# Fitting a minibinder to a PqqD family chaperone

How can a small protein satisfy an exposed strand edge, cover the hydrophobic side chains beside it and accommodate the acidic residues nearby? This site on the HPr-rel-A system PqqD family peptide chaperone from Halieaceae poses that problem for an 87-residue minibinder. All structures and outcomes here are computed, and none has been checked by experiment.

Target: MTWRVHSAGKFYDPGEATVIYFDTRSGDTHLLSGFAAHILMLLEAQSMTTEHLVERVAADTDNGDAGKINDAVTAILDELLALDILKRD

Starting binder: MIEIEEDESSGAVKLTARIKRKGKRDIVLRVLFPKLDIKHAKKFIEGLRGFPEIYKELEPDVDEEDLEGIDKALEEIIKKIKKLKKQ

Folding the sequences together gives this model.
Amino acid sequence: MTWRVHSAGKFYDPGEATVIYFDTRSGDTHLLSGFAAHILMLLEAQSMTTEHLVERVAADTDNGDAGKINDAVTAILDELLALDILKRD
Amino acid sequence: MIEIEEDESSGAVKLTARIKRKGKRDIVLRVLFPKLDIKHAKKFIEGLRGFPEIYKELEPDVDEEDLEGIDKALEEIIKKIKKLKKQ
């Protein structure tokens, strides 16, 4: 089961901690913190499973708790799915 | 008129600000804030304050009334993020 970006959107980066994702289909503007933006950018480049995504995120972060990273990734994936930004195959 | 909707899950807070406009489509801003990012809330807020200039690029026809609505929506969003930080 893989996650992939479904929406047609554009990334704008006004600063280090905030990323703007403009969904051209809905016209909605998403204001993403760096962690959520990182997940979305990884999936924009390549679809992957939750397990692979957690591995990629864990490798890029200094947070030491793998359980917390998995929970945070899962929560972000569920929210992006609910916003119709992602699809799960 | 500005309506703010807040939704919270175990790992994230979602805020939706809807800016009502007369005879135009609502401007919808959606914030997705993972709880593990709470220690970076000050930087996130700083980034949000830069958003109005970016929105001018996204929507060149935006007028001053729309920008005022966006500013007000952002201040309400910032207020809510600051409350999360206190928890």
């Amino acid at each position: 089961m893989t996650w992939r970006v479904h929406s047609a959107g554009k990334f704008y980066d006004p600063g280090e901690a905030t990323v703007i994702y403009f969904d051209t289909r809905s016209g909605d503007t998403h204001l993403l913190s760096g962690f959520a933006a990182h997940i979305l950018m990884l999936l924009e480049a390549q679809s992957m499973t939750t397990e692979h995504l957690v591995e990629r995120v864990a490798a890029d972060t200094d947070n030491g708790d793998a359980g917390k990273i998995n929970d945070a990734v899962t929560a972000i994936l569920d929210e992006l799915l609910a916003l119709d930004i992602l699809k799960r195959d | 008129m500005i309506e703010i909707e807040e939704d919270e899950s175990s790992g994230a807070v979602k805020l939706t600000a809807r800016i009502k406009r007369k005879g135009k489509r609502d401007i919808v801003l959606r914030v997705l804030f993972p709880k593990l990012d709470i220690k970076h809330a000050k930087k996130f807020i700083e980034g949000l304050r830069g958003f109005p200039e970016i929105y001018k690029e996204l929507e060149p026809d935006v007028d001053e009334e729309d920008l005022e609505g966006i500013d007000k929506a952002l201040e309400e969003i910032i207020k809510k993020i600051k409350k999360l930080k206190k928890q």

Each mutant is made from the running best, and its replacements carry forward only if it comes out ahead.

## 1. V28E

Problem: Binder V28, on strand 3, rests against target D28 and pairs with the backbone of target T29. What does glutamate do here?

Solution: It brings a predicted loss. The new carboxylate lies near target D28, so repulsion is the likely cause.

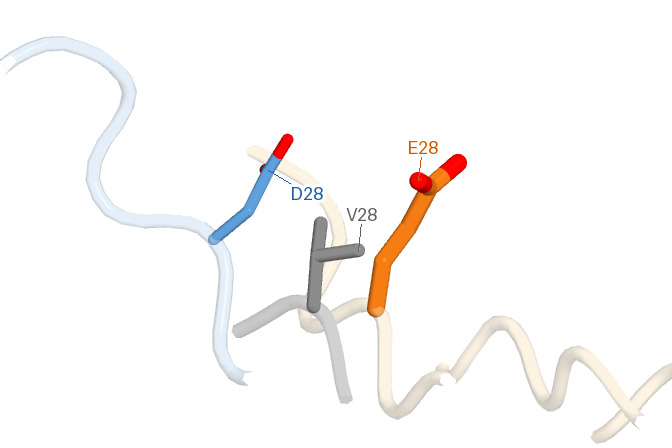
V28E beside target D28, with the old side chain gray, the new one orange and the target blue. These views use one predicted model apiece and draw its polar contacts as dashes; the text follows the consensus of the predictions, so the two can differ.

## 2. G50K

Problem: Binder G50, on helix 1, has no lasting target contact. How does lysine fare?

Solution: It comes out ahead in the prediction and is kept. Lysine meets target P14 and E16, hydrogen bonding to the former's backbone and forming a salt bridge with the latter. Reaching this loop probably explains the gain.

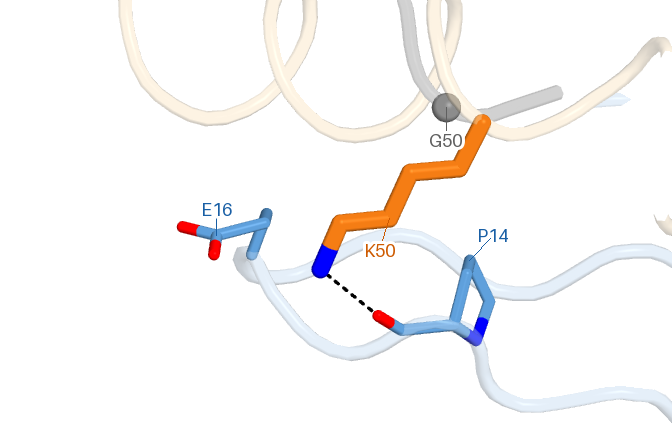
G50K with target P14 and E16.

## 3. F33M

Problem: Binder F33, on strand 3, lies against target S33. What follows from methionine?

Solution: The result is a predicted gain, and F33M joins the running best. Methionine still touches target S33 while a few neighboring contacts disappear, so the contacts do not explain the improvement.

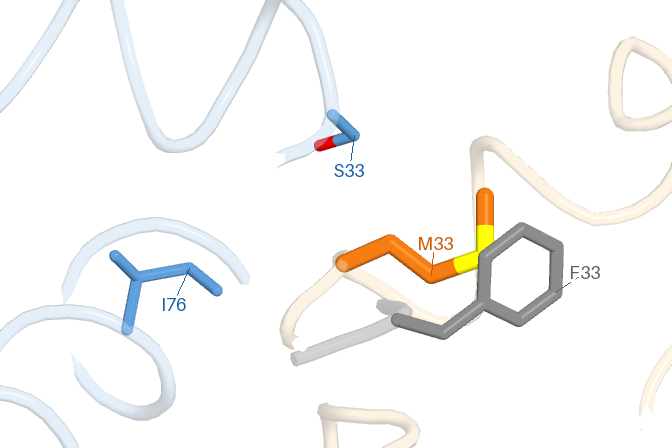
F33M with target S33 and I76.

## 4. V31L

Problem: Binder V31, on strand 3, touches target L31. Does leucine make a difference?

Solution: The prediction is essentially unchanged, so valine stays. Although larger, leucine only grazes target L31.

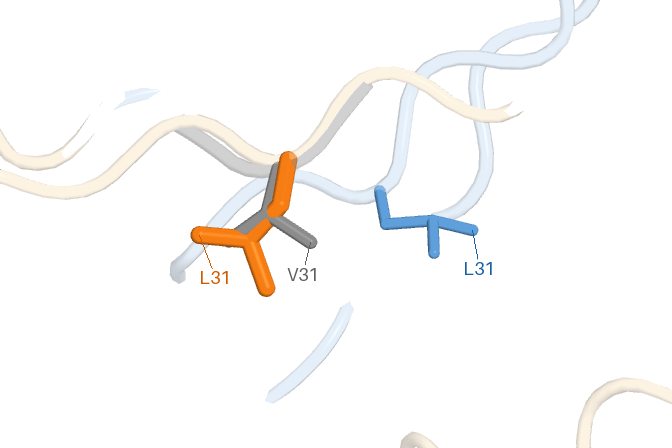
V31L beside target L31.

## 5. L48A

Problem: Binder L48 meets target L31 from helix 1. How does alanine compare?

Solution: It comes out behind in the prediction. Its methyl group scarcely reaches target T18 and L31, probably leaving hydrophobic surface less well covered.

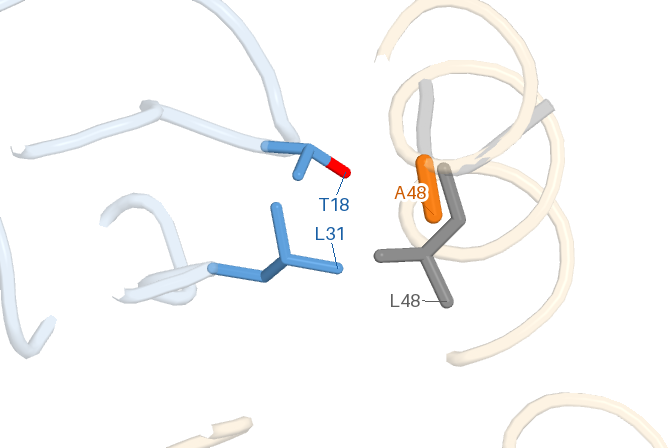
L48A with target T18 and L31.

## 6. K43E

Problem: Binder K43, on helix 1, brushes target A17 and T18. What does reversing its charge do?

Solution: A predicted loss follows. Glutamate makes faint contact with those residues and target E16. Repulsion may contribute, but such light contacts establish no cause.

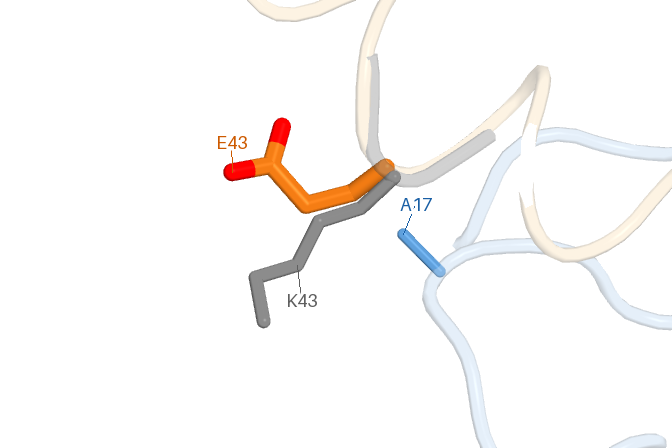
K43E near target A17.

## 7. F44Y

Problem: Binder F44, on helix 1, nestles among target T18, L31, L32 and S33, with a backbone hydrogen bond to T18. What does adding a hydroxyl do?

Solution: The predicted loss is large. Tyrosine keeps those contacts and adds a hydrogen bond to the backbone of target L31, so the contacts alone give no explanation. Burying a hydroxyl here may cost more than the bond repays.

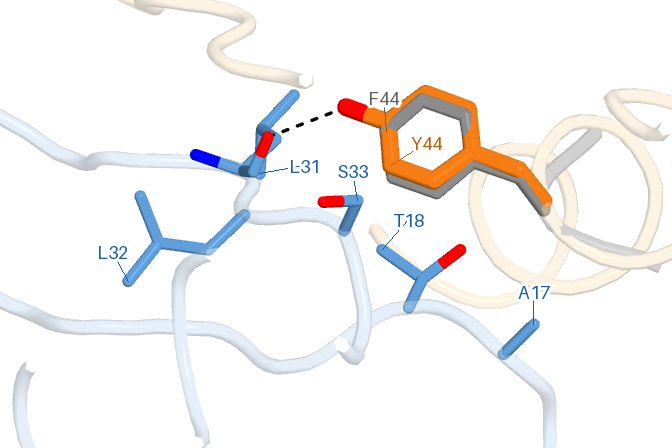
F44Y with target T18, L31, L32 and S33.

## 8. D37E

Problem: In the running best, binder loop residue D37 only skims target S33 and F35. How does a longer acid fare?

Solution: It finishes about level in the prediction and is not kept. Glutamate hydrogen bonds to target S33 and the F35 backbone. Binder I54 meanwhile loses touch with target Y12, which may offset those bonds.

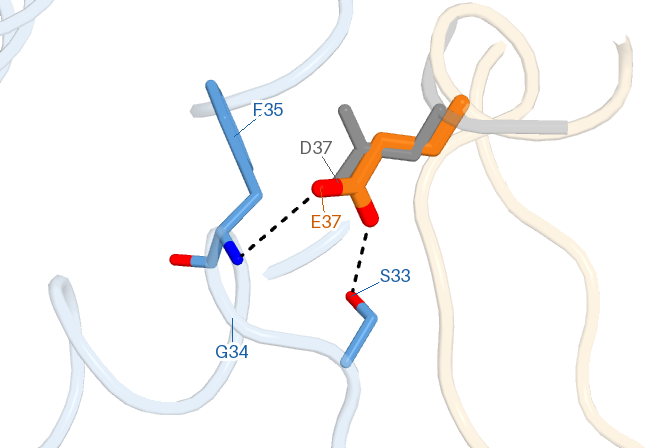
D37E with target S33, G34 and F35.

## 9. L74N

Problem: Binder L74, on helix 2, hardly reaches target L31. What happens with asparagine?

Solution: The mutant falls far behind in the prediction. Asparagine has no stable target contact, and binder F44 and F51 both lose some of theirs. Leucine probably supports the binder core that positions helix 1.

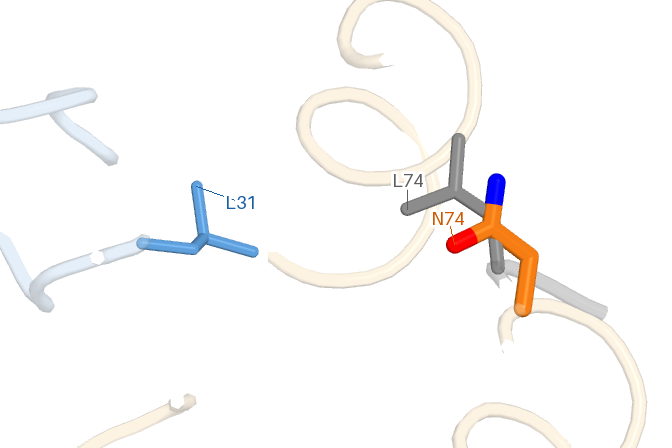
L74N with target L31.

## 10. L32A

Problem: Binder L32, on strand 3, pairs with the backbone of target L31 and S33 and contacts target L32, I76, E79 and L80. What does alanine do?

Solution: It causes a large predicted loss, and the binder can no longer be placed reliably on the target. The leucine side chain appears to anchor the paired strands.

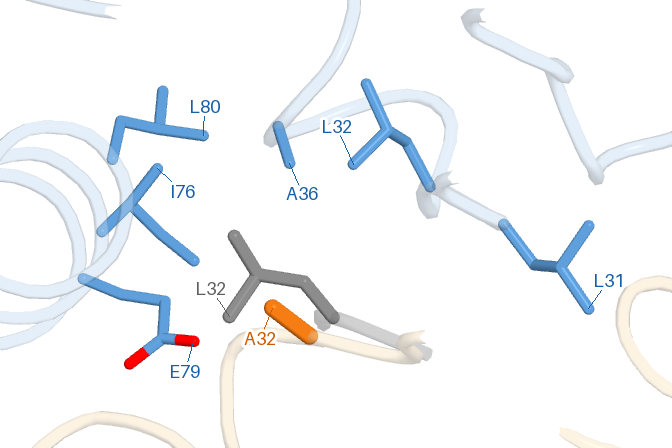
L32A with target L32, I76, E79 and L80.

## 11. L48Q

Problem: Binder L48 covers part of target L31. How does glutamine serve in its place?

Solution: It comes out behind in the prediction. Glutamine touches target I20 and L31 and hydrogen bonds to target T18, but binder F44 loses its own bond to T18. Together with L48A, this suggests a need for nonpolar bulk.

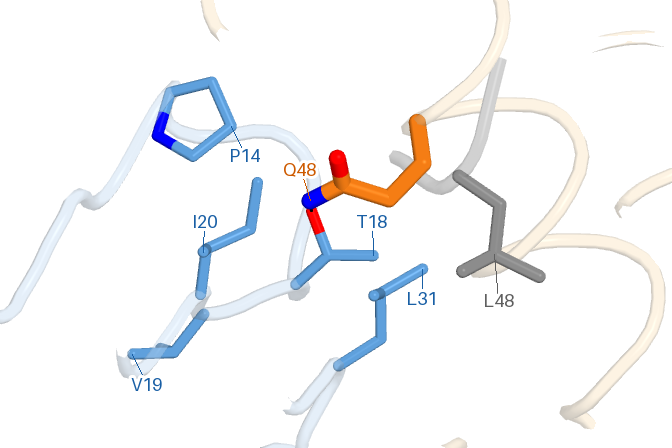
L48Q with target T18, I20 and L31.

## 12. F44L

Problem: Binder F44 spans target T18, L31, L32 and S33. What is the effect of leucine?

Solution: A large predicted loss results. Of those partners, leucine retains only T18. Since tyrosine also fares badly, the site seems to favor a wholly nonpolar aromatic ring.

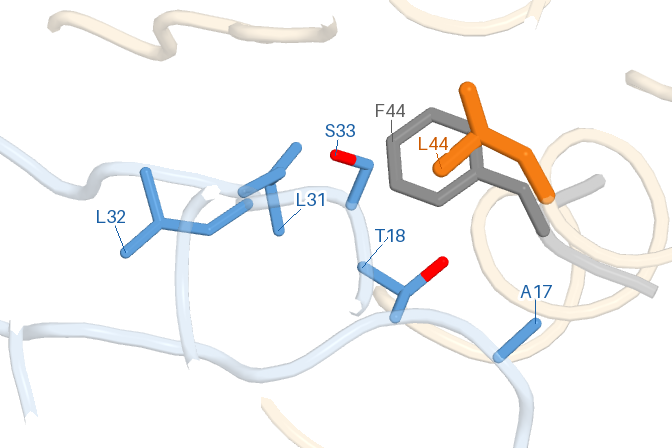
F44L with target T18, L31, L32 and S33.

## 13. K43Q

Problem: Binder K43 lightly touches target A17 and T18. How does neutral glutamine compare?

Solution: It ends up far behind in the prediction. Like glutamate, it merely brushes target E16, A17 and T18, so repulsion cannot account for both losses. Lysine itself may matter, though its contacts do not show why.

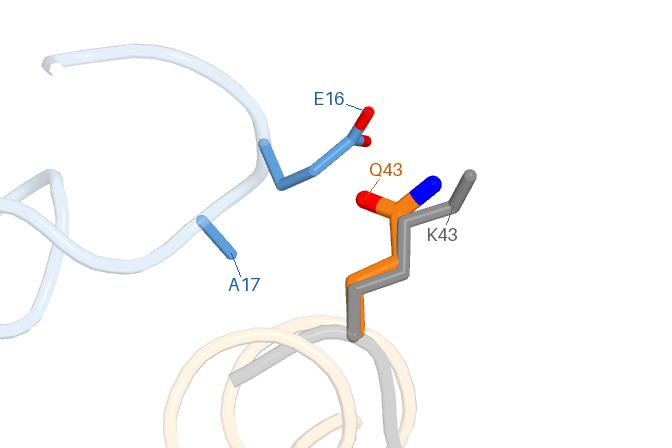
K43Q near target E16 and A17.

## 14. R30H

Problem: Binder R30, on strand 3, forms a salt bridge with target D28, touches target H30 and L83, and pairs with the backbone of target T29 and L31. What does histidine change?

Solution: It gives a predicted gain and is carried forward. Histidine preserves the pairing and packing, and now rests on target D28 with a hydrogen bond in place of the salt bridge. The compact ring may fit better. Elsewhere, binder D7 now lies near target E79.

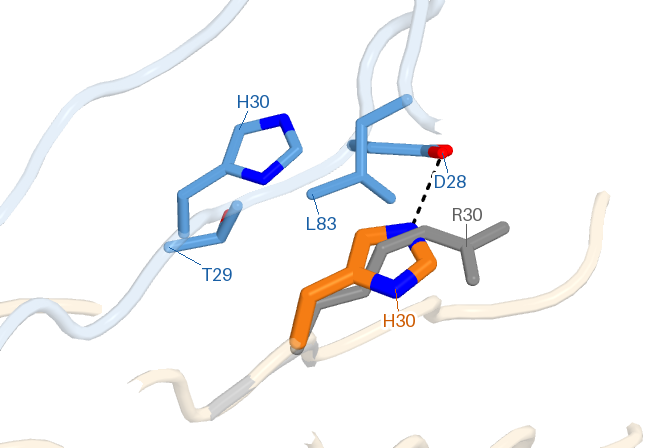
R30H with target D28, T29, H30 and L83.

## 15. V31F

Problem: Binder V31 sits against target L31. How does an aromatic ring fare here?

Solution: The prediction shows a large loss. Phenylalanine still touches target L31, leaving the cause unclear. Because leucine is tolerated, the ring may exceed the available room.

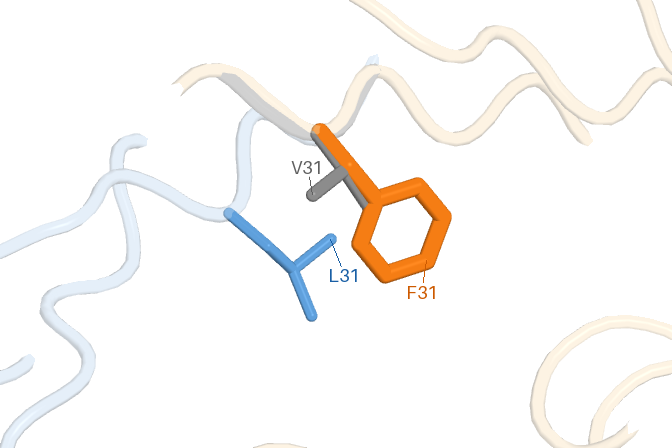
V31F beside target L31.

## 16. D7R and L58I

Problem: Binder D7, on strand 1, is close to the like charge of target E79, and binder L58, on helix 1, touches target Y12. What do arginine at 7 and isoleucine at 58 do together?

Solution: The pair comes out ahead in the prediction, and both are kept. Arginine forms a salt bridge with target E79, while isoleucine contacts target Y12 and F22. Charge attraction and broader packing could each help, but their effects cannot be separated.

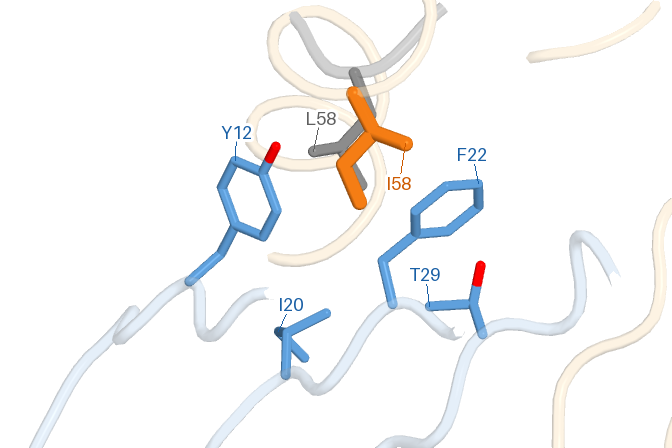
L58I with target Y12, I20, F22 and T29.

## 17. L32R

Problem: The side chain of binder L32 lies among target L32, A36, I76, E79 and L80. What happens with arginine?

Solution: The predicted loss is large. Arginine keeps the backbone pairing and forms a salt bridge with target E79, but loses target A36, I76 and L80, while binder R7 loses its bridge. As with alanine, missing hydrophobic packing is the likely cause.

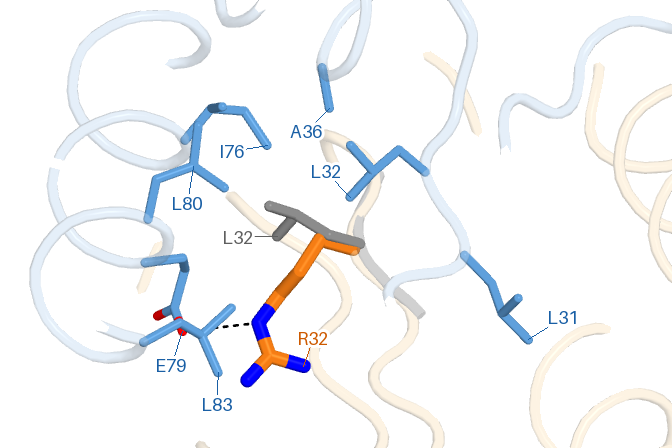
L32R with target L32, A36, I76, E79 and L80.

## What this target wants

The overall best design carries D7R, R30H, F33M, G50K and L58I. It comes out far ahead of the start in the prediction, with a confidently modelled interface.

Final binder: MIEIEERESSGAVKLTARIKRKGKRDIVLHVLMPKLDIKHAKKFIEGLRKFPEIYKEIEPDVDEEDLEGIDKALEEIIKKIKKLKKQ

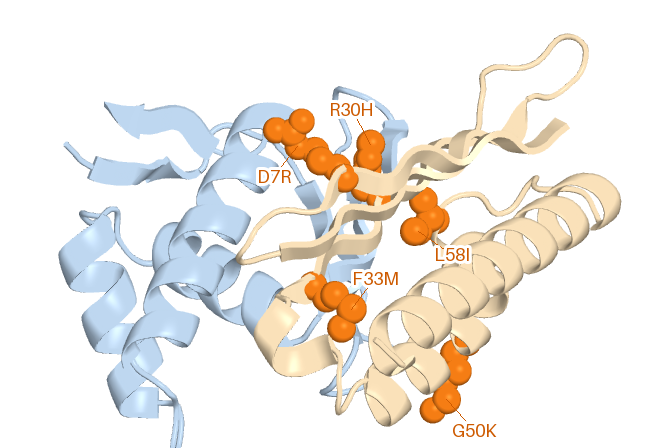
The final complex, with the target pale blue, the binder pale orange and the replaced side chains as orange spheres.

The predictions favor a binder strand that pairs with target T29, L31 and S33, anchored by leucine at binder position 32. On helix 1 they favor phenylalanine at 44 and leucine at 48, apparently supported by L74 on helix 2. Binder F51, I54 and I58 extend this nonpolar face over target Y12, I20 and F22.

Around the rim, they favor partners for the target's acids: histidine at 30 for D28, lysine at 50 for E16 and possibly arginine at 7, tested only with L58I, for E79. Methionine at binder position 33 and lysine at 43 are also preferred, for unclear reasons.

They disfavor an acid at binder position 28, a bulky ring at 31, and smaller or more polar side chains at 32, 44, 48 and 74, even when a replacement adds a hydrogen bond or salt bridge.